# Editing a minibinder against the flagellar protein FliT

The target is the flagellar protein FliT from *Ligilactobacillus agilis*.

Target sequence: MDEQQAVKVILASLAAFDGSAQMALEIVNQLEPLFAQLQTKPPKLSEAELRQLEAGYNHLLAVLAAERRKLSKQLSELSGPRQKRIVNAYSKHLKSSMKMTF

Starting binder: MSETLSEIKERVRYKSREEILEIAKEARDISRERYRQLSEELRAELADEGLTEEERALIERLDFIDEIEAEAAFMQLIIAALGREDDQ

Folding the sequences together gives this model.
């Protein structure tokens, strides 16, 4: 699959996005190897293609952020000594993950 | 939690397209190994807690979203690079 075909597949997937968290996770998983292909041999995009790519991607991220907030609230509602240990373990894990900035 | 596309673009504002693509390659490699490592550490820390099915599902779902958001940073850098002109 050449790079211009990869862009077409990416844009088609973003256009088909239904706004659900489940589909957002599926799309990011499916698109990751296509983005890796674009990294190796980047295509030229029209201005319209670039705007479509940015808008679709921002929509996916907004949906994932909302899902994370929902699940984080559920996690914070756990109570009891054992449940607090579970929450603390995950919080340390999350804090370590957030240090992976460029 | 993760940076927006606008924030990523600002951080690489004065970098060339090729420099951004190299940053993305490095970020992708680091994120994958670090996330595998962090997921193993989390699982080990929780091994003795006897998680219920509901607790396990919640943690696994959050951990998966964390991984996907880390991969999204790689995608943000690629998108930022594609919006730049080639170096001459």
């Amino acid at each position: 699959m050449d790079e211009q075909q990869a862009v077409k597949v990416i844009l088609a997937s973003l256009a088909a996005f239904d706004g659900s968290a489940q589909m957002a996770l599926e799309i990011v998983n499916q698109l990751e190897p296509l983005f890796a292909q674009l990294q190796t041999k980047p295509p030229k995009l029209s201005e319209a293609e670039l705007r479509q790519l940015e808008a679709g991607y921002n929509h996916l991220l907004a949906v994932l952020a909302a899902e994370r907030r929902k699940l984080s609230k559920q996690l914070s509602e756990l109570s009891g000594p054992r449940q607090k240990r579970i929450v603390n373990a995950y919080s340390k894990h999350l804090k370590s993950s957030m240090k992976m900035t460029f | 939690m993760s940076e927006t596309l606008s924030e990523i673009k600002e951080r690489v504002r004065y970098k060339s397209r090729e420099e951004i693509l190299e940053i993305a390659k490095e970020a992708r490699d680091i994120s994958r190994e670090r996330y595998r490592q962090l997921s193993e550490e989390l699982r080990a820390e929780l091994a003795d807690e006897g998680l219920t099915e509901e607790e396990r599902a919640l943690i696994e779902r959050l951990d998966f979203i964390d991984e996907i958001e880390a991969e999204a940073a790689f995608m943000q850098l690629i998108i930022a690079a594609l919006g730049r002109e080639d170096d001459q």

All structures and binding effects here are computed predictions that only experiments could confirm.

## Round 1: Leu62 to Met

Binder Leu62, in helix 3, rests against target Leu71, Leu75 and Tyr90. With Met there, the design scores level with the start, which remains the current lead. Met keeps those partners and adds target Ser72, so this patch seems to accept either hydrophobic side chain.

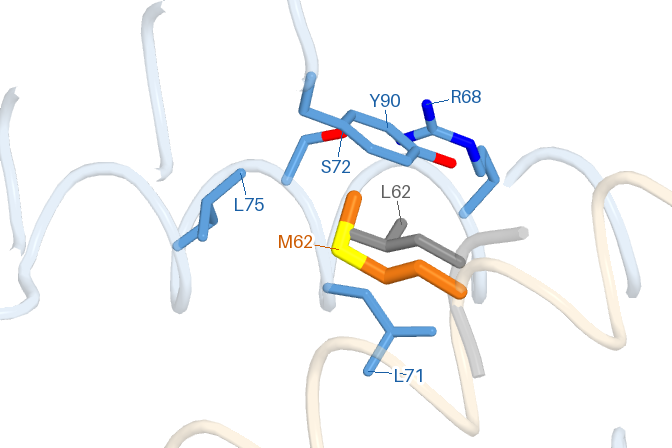
Leu62 to Met beside target Leu71, Leu75 and Tyr90, with the old side chain gray, the new one orange and target residues blue. Here and below, any dashes link polar atoms that lie close in one sampled model; the text goes by what most predictions agree on, which may be fewer bonds.

## Round 2: Met75 to Gln

Binder Met75, in helix 3, contacts target Val28, Leu31, Glu32, Phe35 and Tyr57. The modelled interface improves with Gln, and this design becomes the current lead. Gln still lies against Phe35 and Tyr57 but adds hydrogen bonds to Tyr57 and the Val28 backbone. Satisfying polar groups within a largely hydrophobic site probably explains the gain.

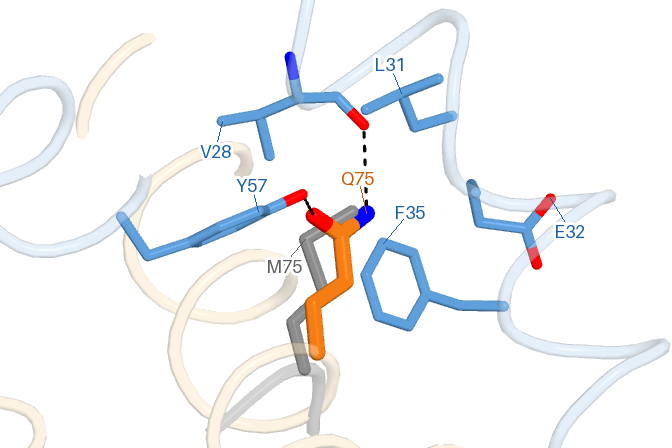
Met75 to Gln among target Val28, Leu31, Glu32, Phe35 and Tyr57.

## Round 3: Ala70 to Val and Gln76 to Leu

In binder helix 3, Ala70 has no lasting target contact, while Gln76 touches target Tyr57 and Leu61. The pair scores above the current lead and is carried forward. Val70 also stays clear of the target, and Leu76 keeps the same neighbors, plausibly suiting their nonpolar surfaces better. Binder Tyr35 gains a hydrogen bond to target His93. Neither edit can be credited alone.

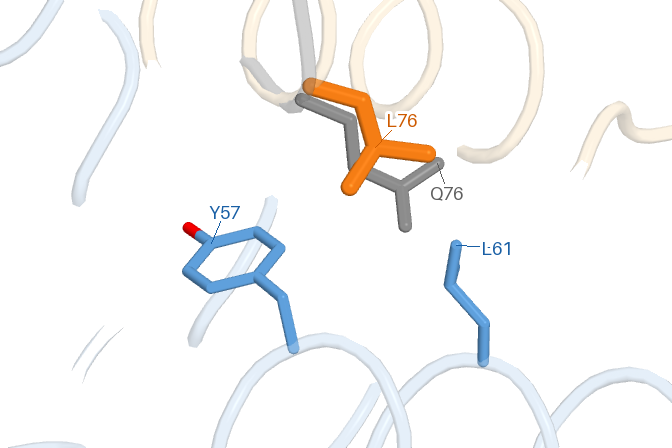
Gln76 to Leu beside target Tyr57 and Leu61.

## Round 4: Arg28 to Val and Ile78 to Phe

Binder Arg28, in helix 2, now only grazes the target around Glu32, and Ile78, in helix 3, meets target Phe35 and Gln39. The modelled interface deteriorates sharply. Val28 makes no steady contact, while Phe78 additionally reaches target Leu38. The ring may be too bulky, though losing the arginine could contribute.

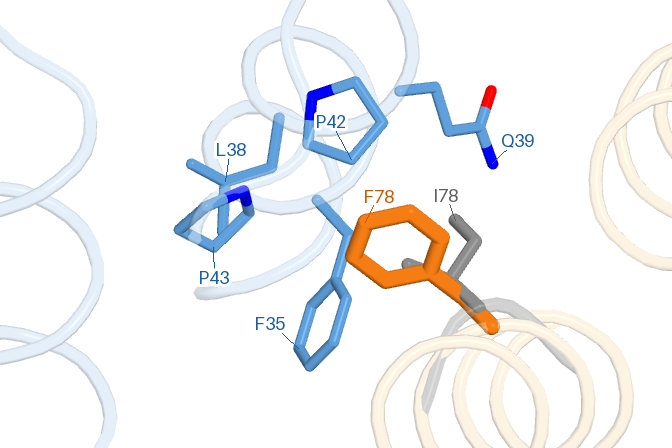
Ile78 to Phe near target Phe35, Leu38 and Gln39.

## Round 5: Leu51 to Arg and Glu55 to Phe

Binder Leu51, in the loop before helix 3, touches target Ile86. Binder Glu55 contacts target Leu78 and Ile86 and forms a salt bridge with Arg82. The combination is computed to be unfavorable. Arg51 leaves Ile86, and Phe55 touches only target Leu75, which probably cannot repay the lost packing and charge pairing.

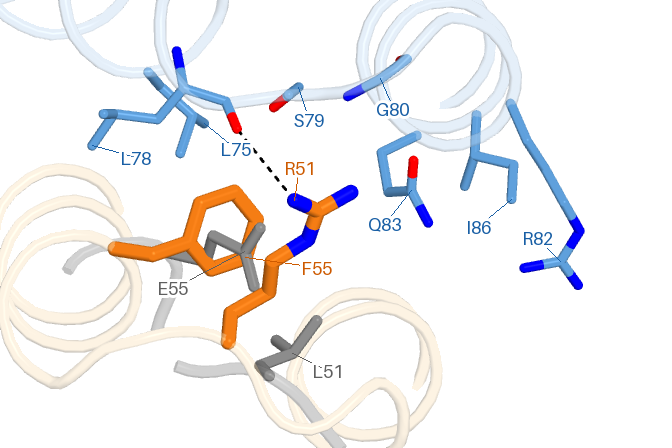
Leu51 to Arg and Glu55 to Phe near target Leu75, Arg82 and Ile86.

## Round 6: Leu42 to Val and Leu76 to Arg

Binder Leu42, in helix 2, sits against target Ala89, Tyr90 and His93, and Leu76 against target Tyr57 and Leu61. This design scores far below the current lead. The shorter Val reaches only Ala89, while Arg76 brings a charge to the same nonpolar neighbors. Either could be costly.

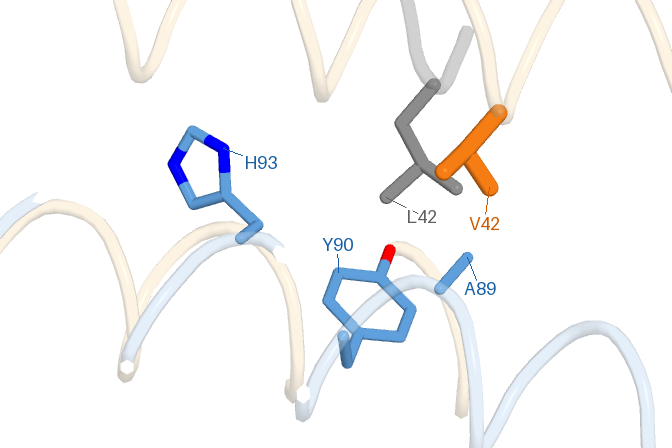
Leu42 to Val beside target Ala89, Tyr90 and His93.

## Round 7: Leu46 to Ile and Leu82 to Glu

Binder Leu46, in helix 2, touches target Ile86 and Ala89. Binder Leu82, late in helix 3, meets target loop residues Pro42, Pro43 and Leu45. Together the edits are computed to be strongly unfavorable. Ile46 loses Ala89 and Glu82 loses Pro42. A carboxylate likely suits this hydrophobic loop poorly, but its effect is not isolated.

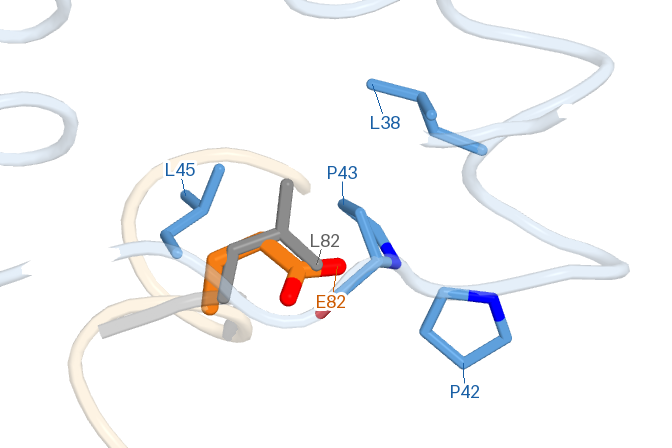
Leu82 to Glu beside target Pro42, Pro43 and Leu45.

## Round 8: Ile59 to Val

Binder Ile59, in helix 3, contacts target Leu75, Ile86 and Tyr90. The modelled interface fares about the same with Val, so the current lead stays. Val only brushes Leu75 and Ile86, suggesting that the extra reach of Ile matters little.

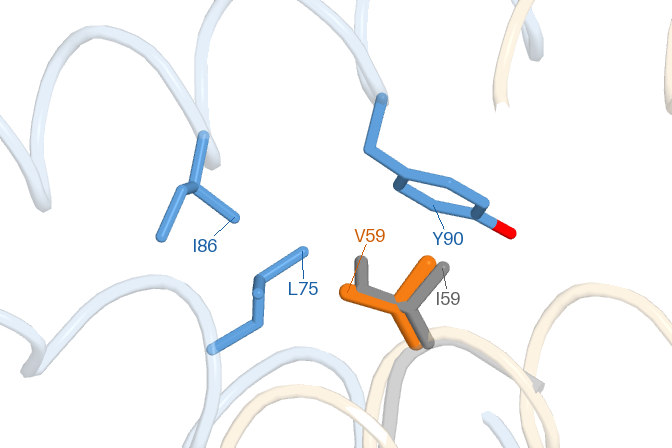
Ile59 to Val near target Leu75, Ile86 and Tyr90.

## Round 9: Leu82 to His

Binder Leu82, nestled against target Pro42, Pro43 and Leu45, now changes alone. The result scores below the current lead. His keeps these partners and hydrogen bonds to the target Leu38 backbone, but binder Arg17 loses its bond to the Pro43 backbone, as it did with Glu82. This loop seems to prefer a nonpolar partner.

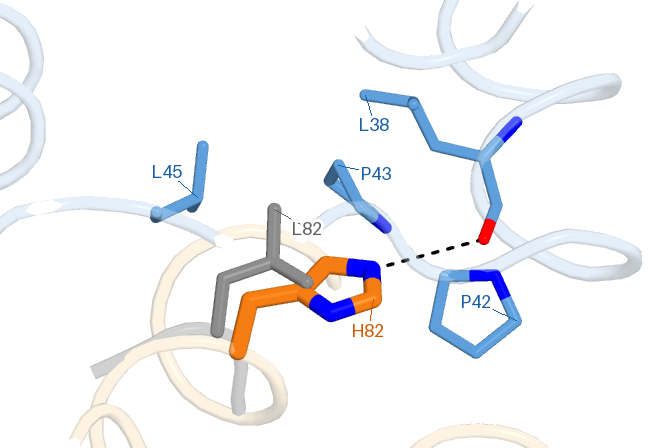
Leu82 to His among target Leu38, Pro42, Pro43 and Leu45.

## Round 10: Lys25 to Gln and Glu55 to Arg

Binder Lys25, in helix 2, touches target Gln39, and Glu55 pairs with target Arg82. The modelled interface deteriorates greatly. Gln25 retains its contact, whereas Arg55 lies against target Leu75 and Leu78 without a salt bridge. Losing that bridge, as with Phe55, is a likely cause, although both were tested alongside other edits.

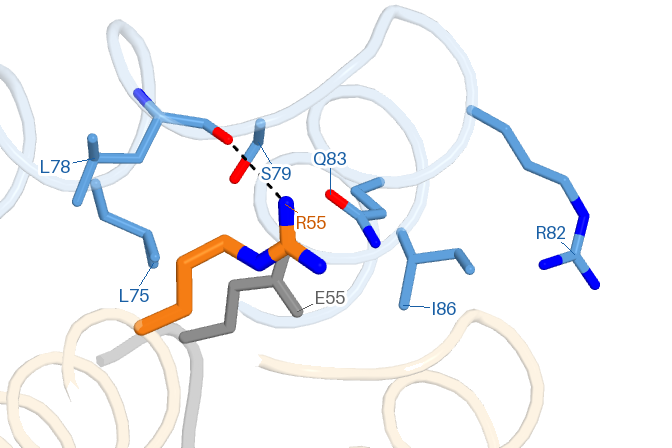
Glu55 to Arg near target Leu75, Leu78 and Arg82.

## Round 11: Leu51 to Glu and Ile68 to Met

Binder Leu51 leans on target Ile86, and Ile68, in helix 3, on target Leu25, Val28 and Asn29. These edits score below the current lead. Met68 preserves its partners while Glu51 scarcely reaches Ile86, pointing tentatively to lost hydrophobic contact at position 51.

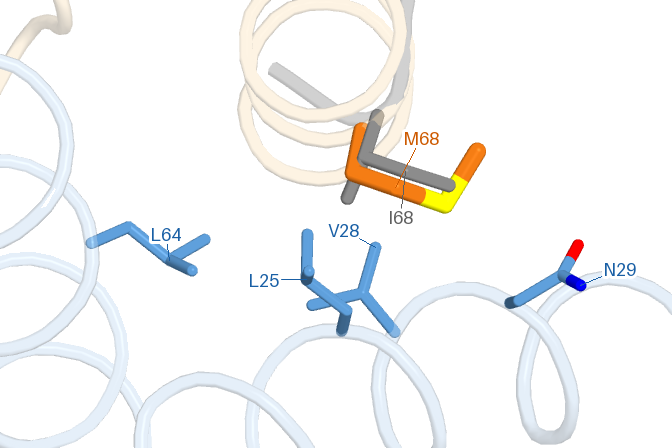
Ile68 to Met beside target Leu25, Val28 and Asn29.

## Round 12: Arg28 to Glu and Phe64 to His

Binder Arg28 skims the target near Glu32, while Phe64, in helix 3, touches target Leu25. The pair is computed to be roughly neutral and is not kept. His64 still meets Leu25, and Glu28 sits near the like-charged Glu32. Arg28 thus seems dispensable, which casts more suspicion on Phe78 in round 4.

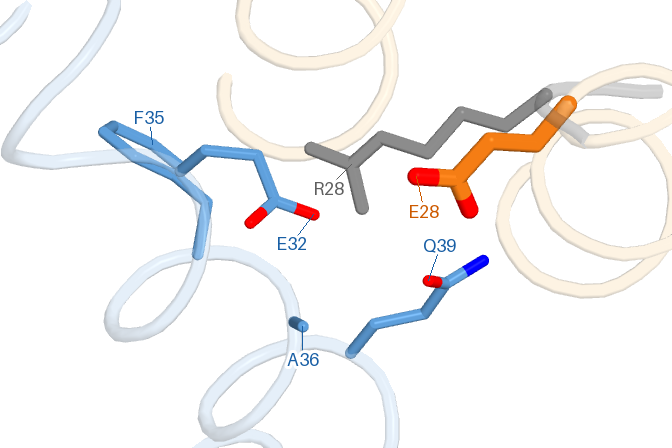
Arg28 to Glu near target Glu32, Phe35, Ala36 and Gln39.

## Round 13: Leu38 to Phe and Leu58 to Val

Binder Leu38, in helix 2, contacts target Ser96, Ser97 and Met100, with a backbone hydrogen bond to His93. Binder Leu58, in helix 3, touches target Leu71, Gln74, Leu75 and Leu78. The design scores about even with the current lead, which stands. Phe38 trades Met100 for packing against His93, and Val58 retains only Leu71 and Leu75. Both sites may tolerate size changes, or the effects may cancel.

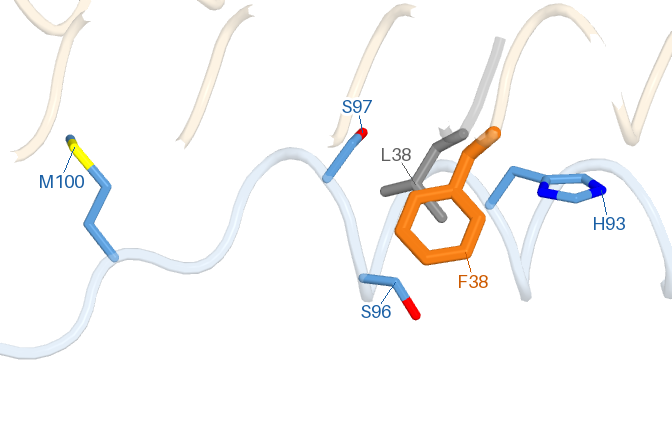
Leu38 to Phe near target His93, Ser96, Ser97 and Met100.

## Round 14: Ala80 to Arg

Binder Ala80, in helix 3, has no persistent target contact. Arg here is computed to be unfavorable. It forms a salt bridge with target Glu54, but binder Lys9 and Leu5 lose their own contacts with that residue. The new bridge apparently displaces existing interactions instead of adding to them.

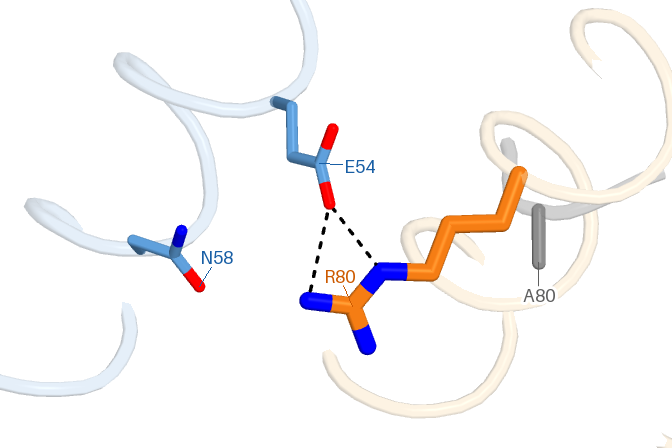
Ala80 to Arg near target Glu54 and Asn58.

## Round 15: Arg17 to Leu and Glu54 to Pro

Binder Arg17, in helix 2, hydrogen bonds to the target Pro43 backbone, while binder Glu54, early in helix 3, makes no steady target contact. The modelled interface deteriorates severely. Neither new residue engages the target. Leu cannot replace the hydrogen bond, and Pro may distort its helix, so the cause is unresolved.

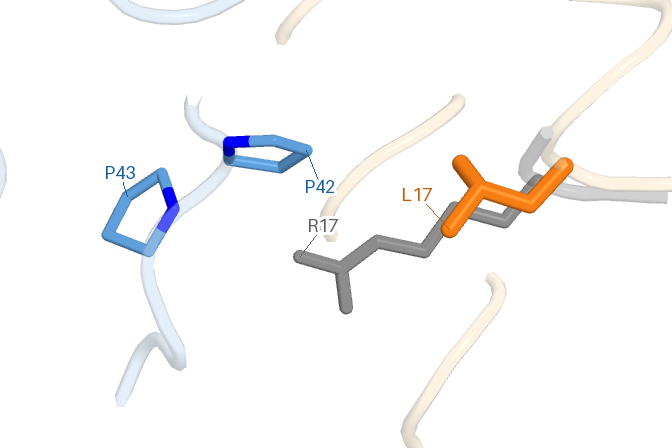
Arg17 to Leu near target Pro42 and Pro43.

## Round 16: Leu51 to Lys

Binder Leu51, the loop's contact with target Ile86, changes on its own. Lys scores below the current lead and no longer touches Ile86. Arg and Glu also weakened or lost this contact, so the position probably needs a hydrophobic side chain.

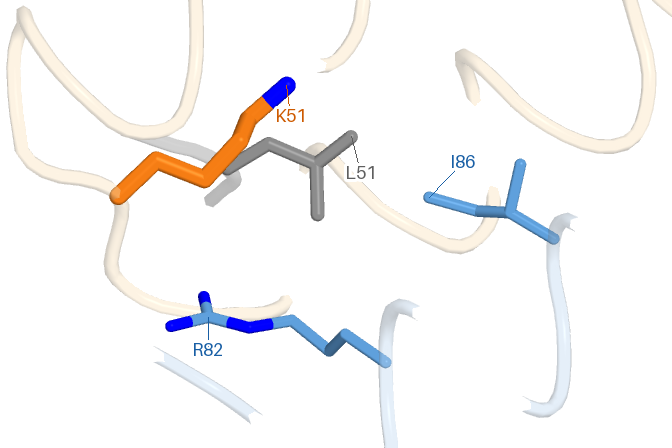
Leu51 to Lys near target Arg82 and Ile86.

## The resulting design

The best design is the one from round 3, carrying Met75 to Gln, Ala70 to Val and Gln76 to Leu. It scores far above the start, with a confidently predicted interface.

Final binder: MSETLSEIKERVRYKSREEILEIAKEARDISRERYRQLSEELRAELADEGLTEEERALIERLDFIDEIEVEAAFQLLIIAALGREDDQ

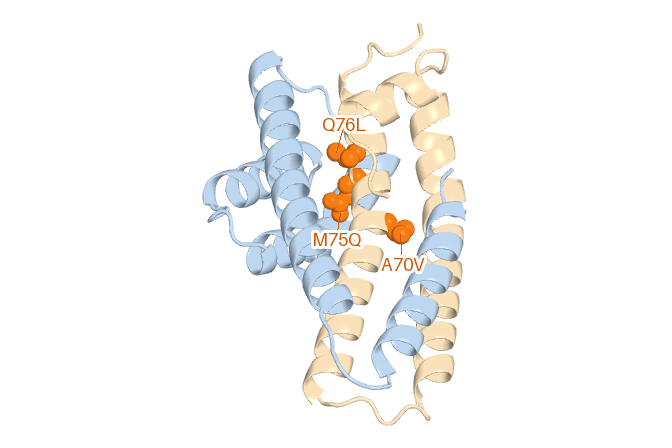
The final complex, with the target pale blue, the binder pale orange and the changed side chains as orange spheres.

## What FliT wants from a binder

The predictions favor Gln at binder position 75, hydrogen bonding to target Tyr57 and the Val28 backbone, and nonpolar side chains at 51, against target Ile86, and at 82, against the Pro42 loop. Single edits support each of these. Paired edits more tentatively favor binder Leu76, Leu42, Leu46 and Ile78 for packing, Glu55 opposite target Arg82, and Arg17 reaching the target backbone. Binder positions 59 and 62 tolerate the conservative hydrophobic swaps tried.

The models argue against placing charges on hydrophobic patches, shortening the side chain at binder position 42, and competing with binder Lys9 for target Glu54. A new polar contact appears most useful when it leaves the important interactions around it intact.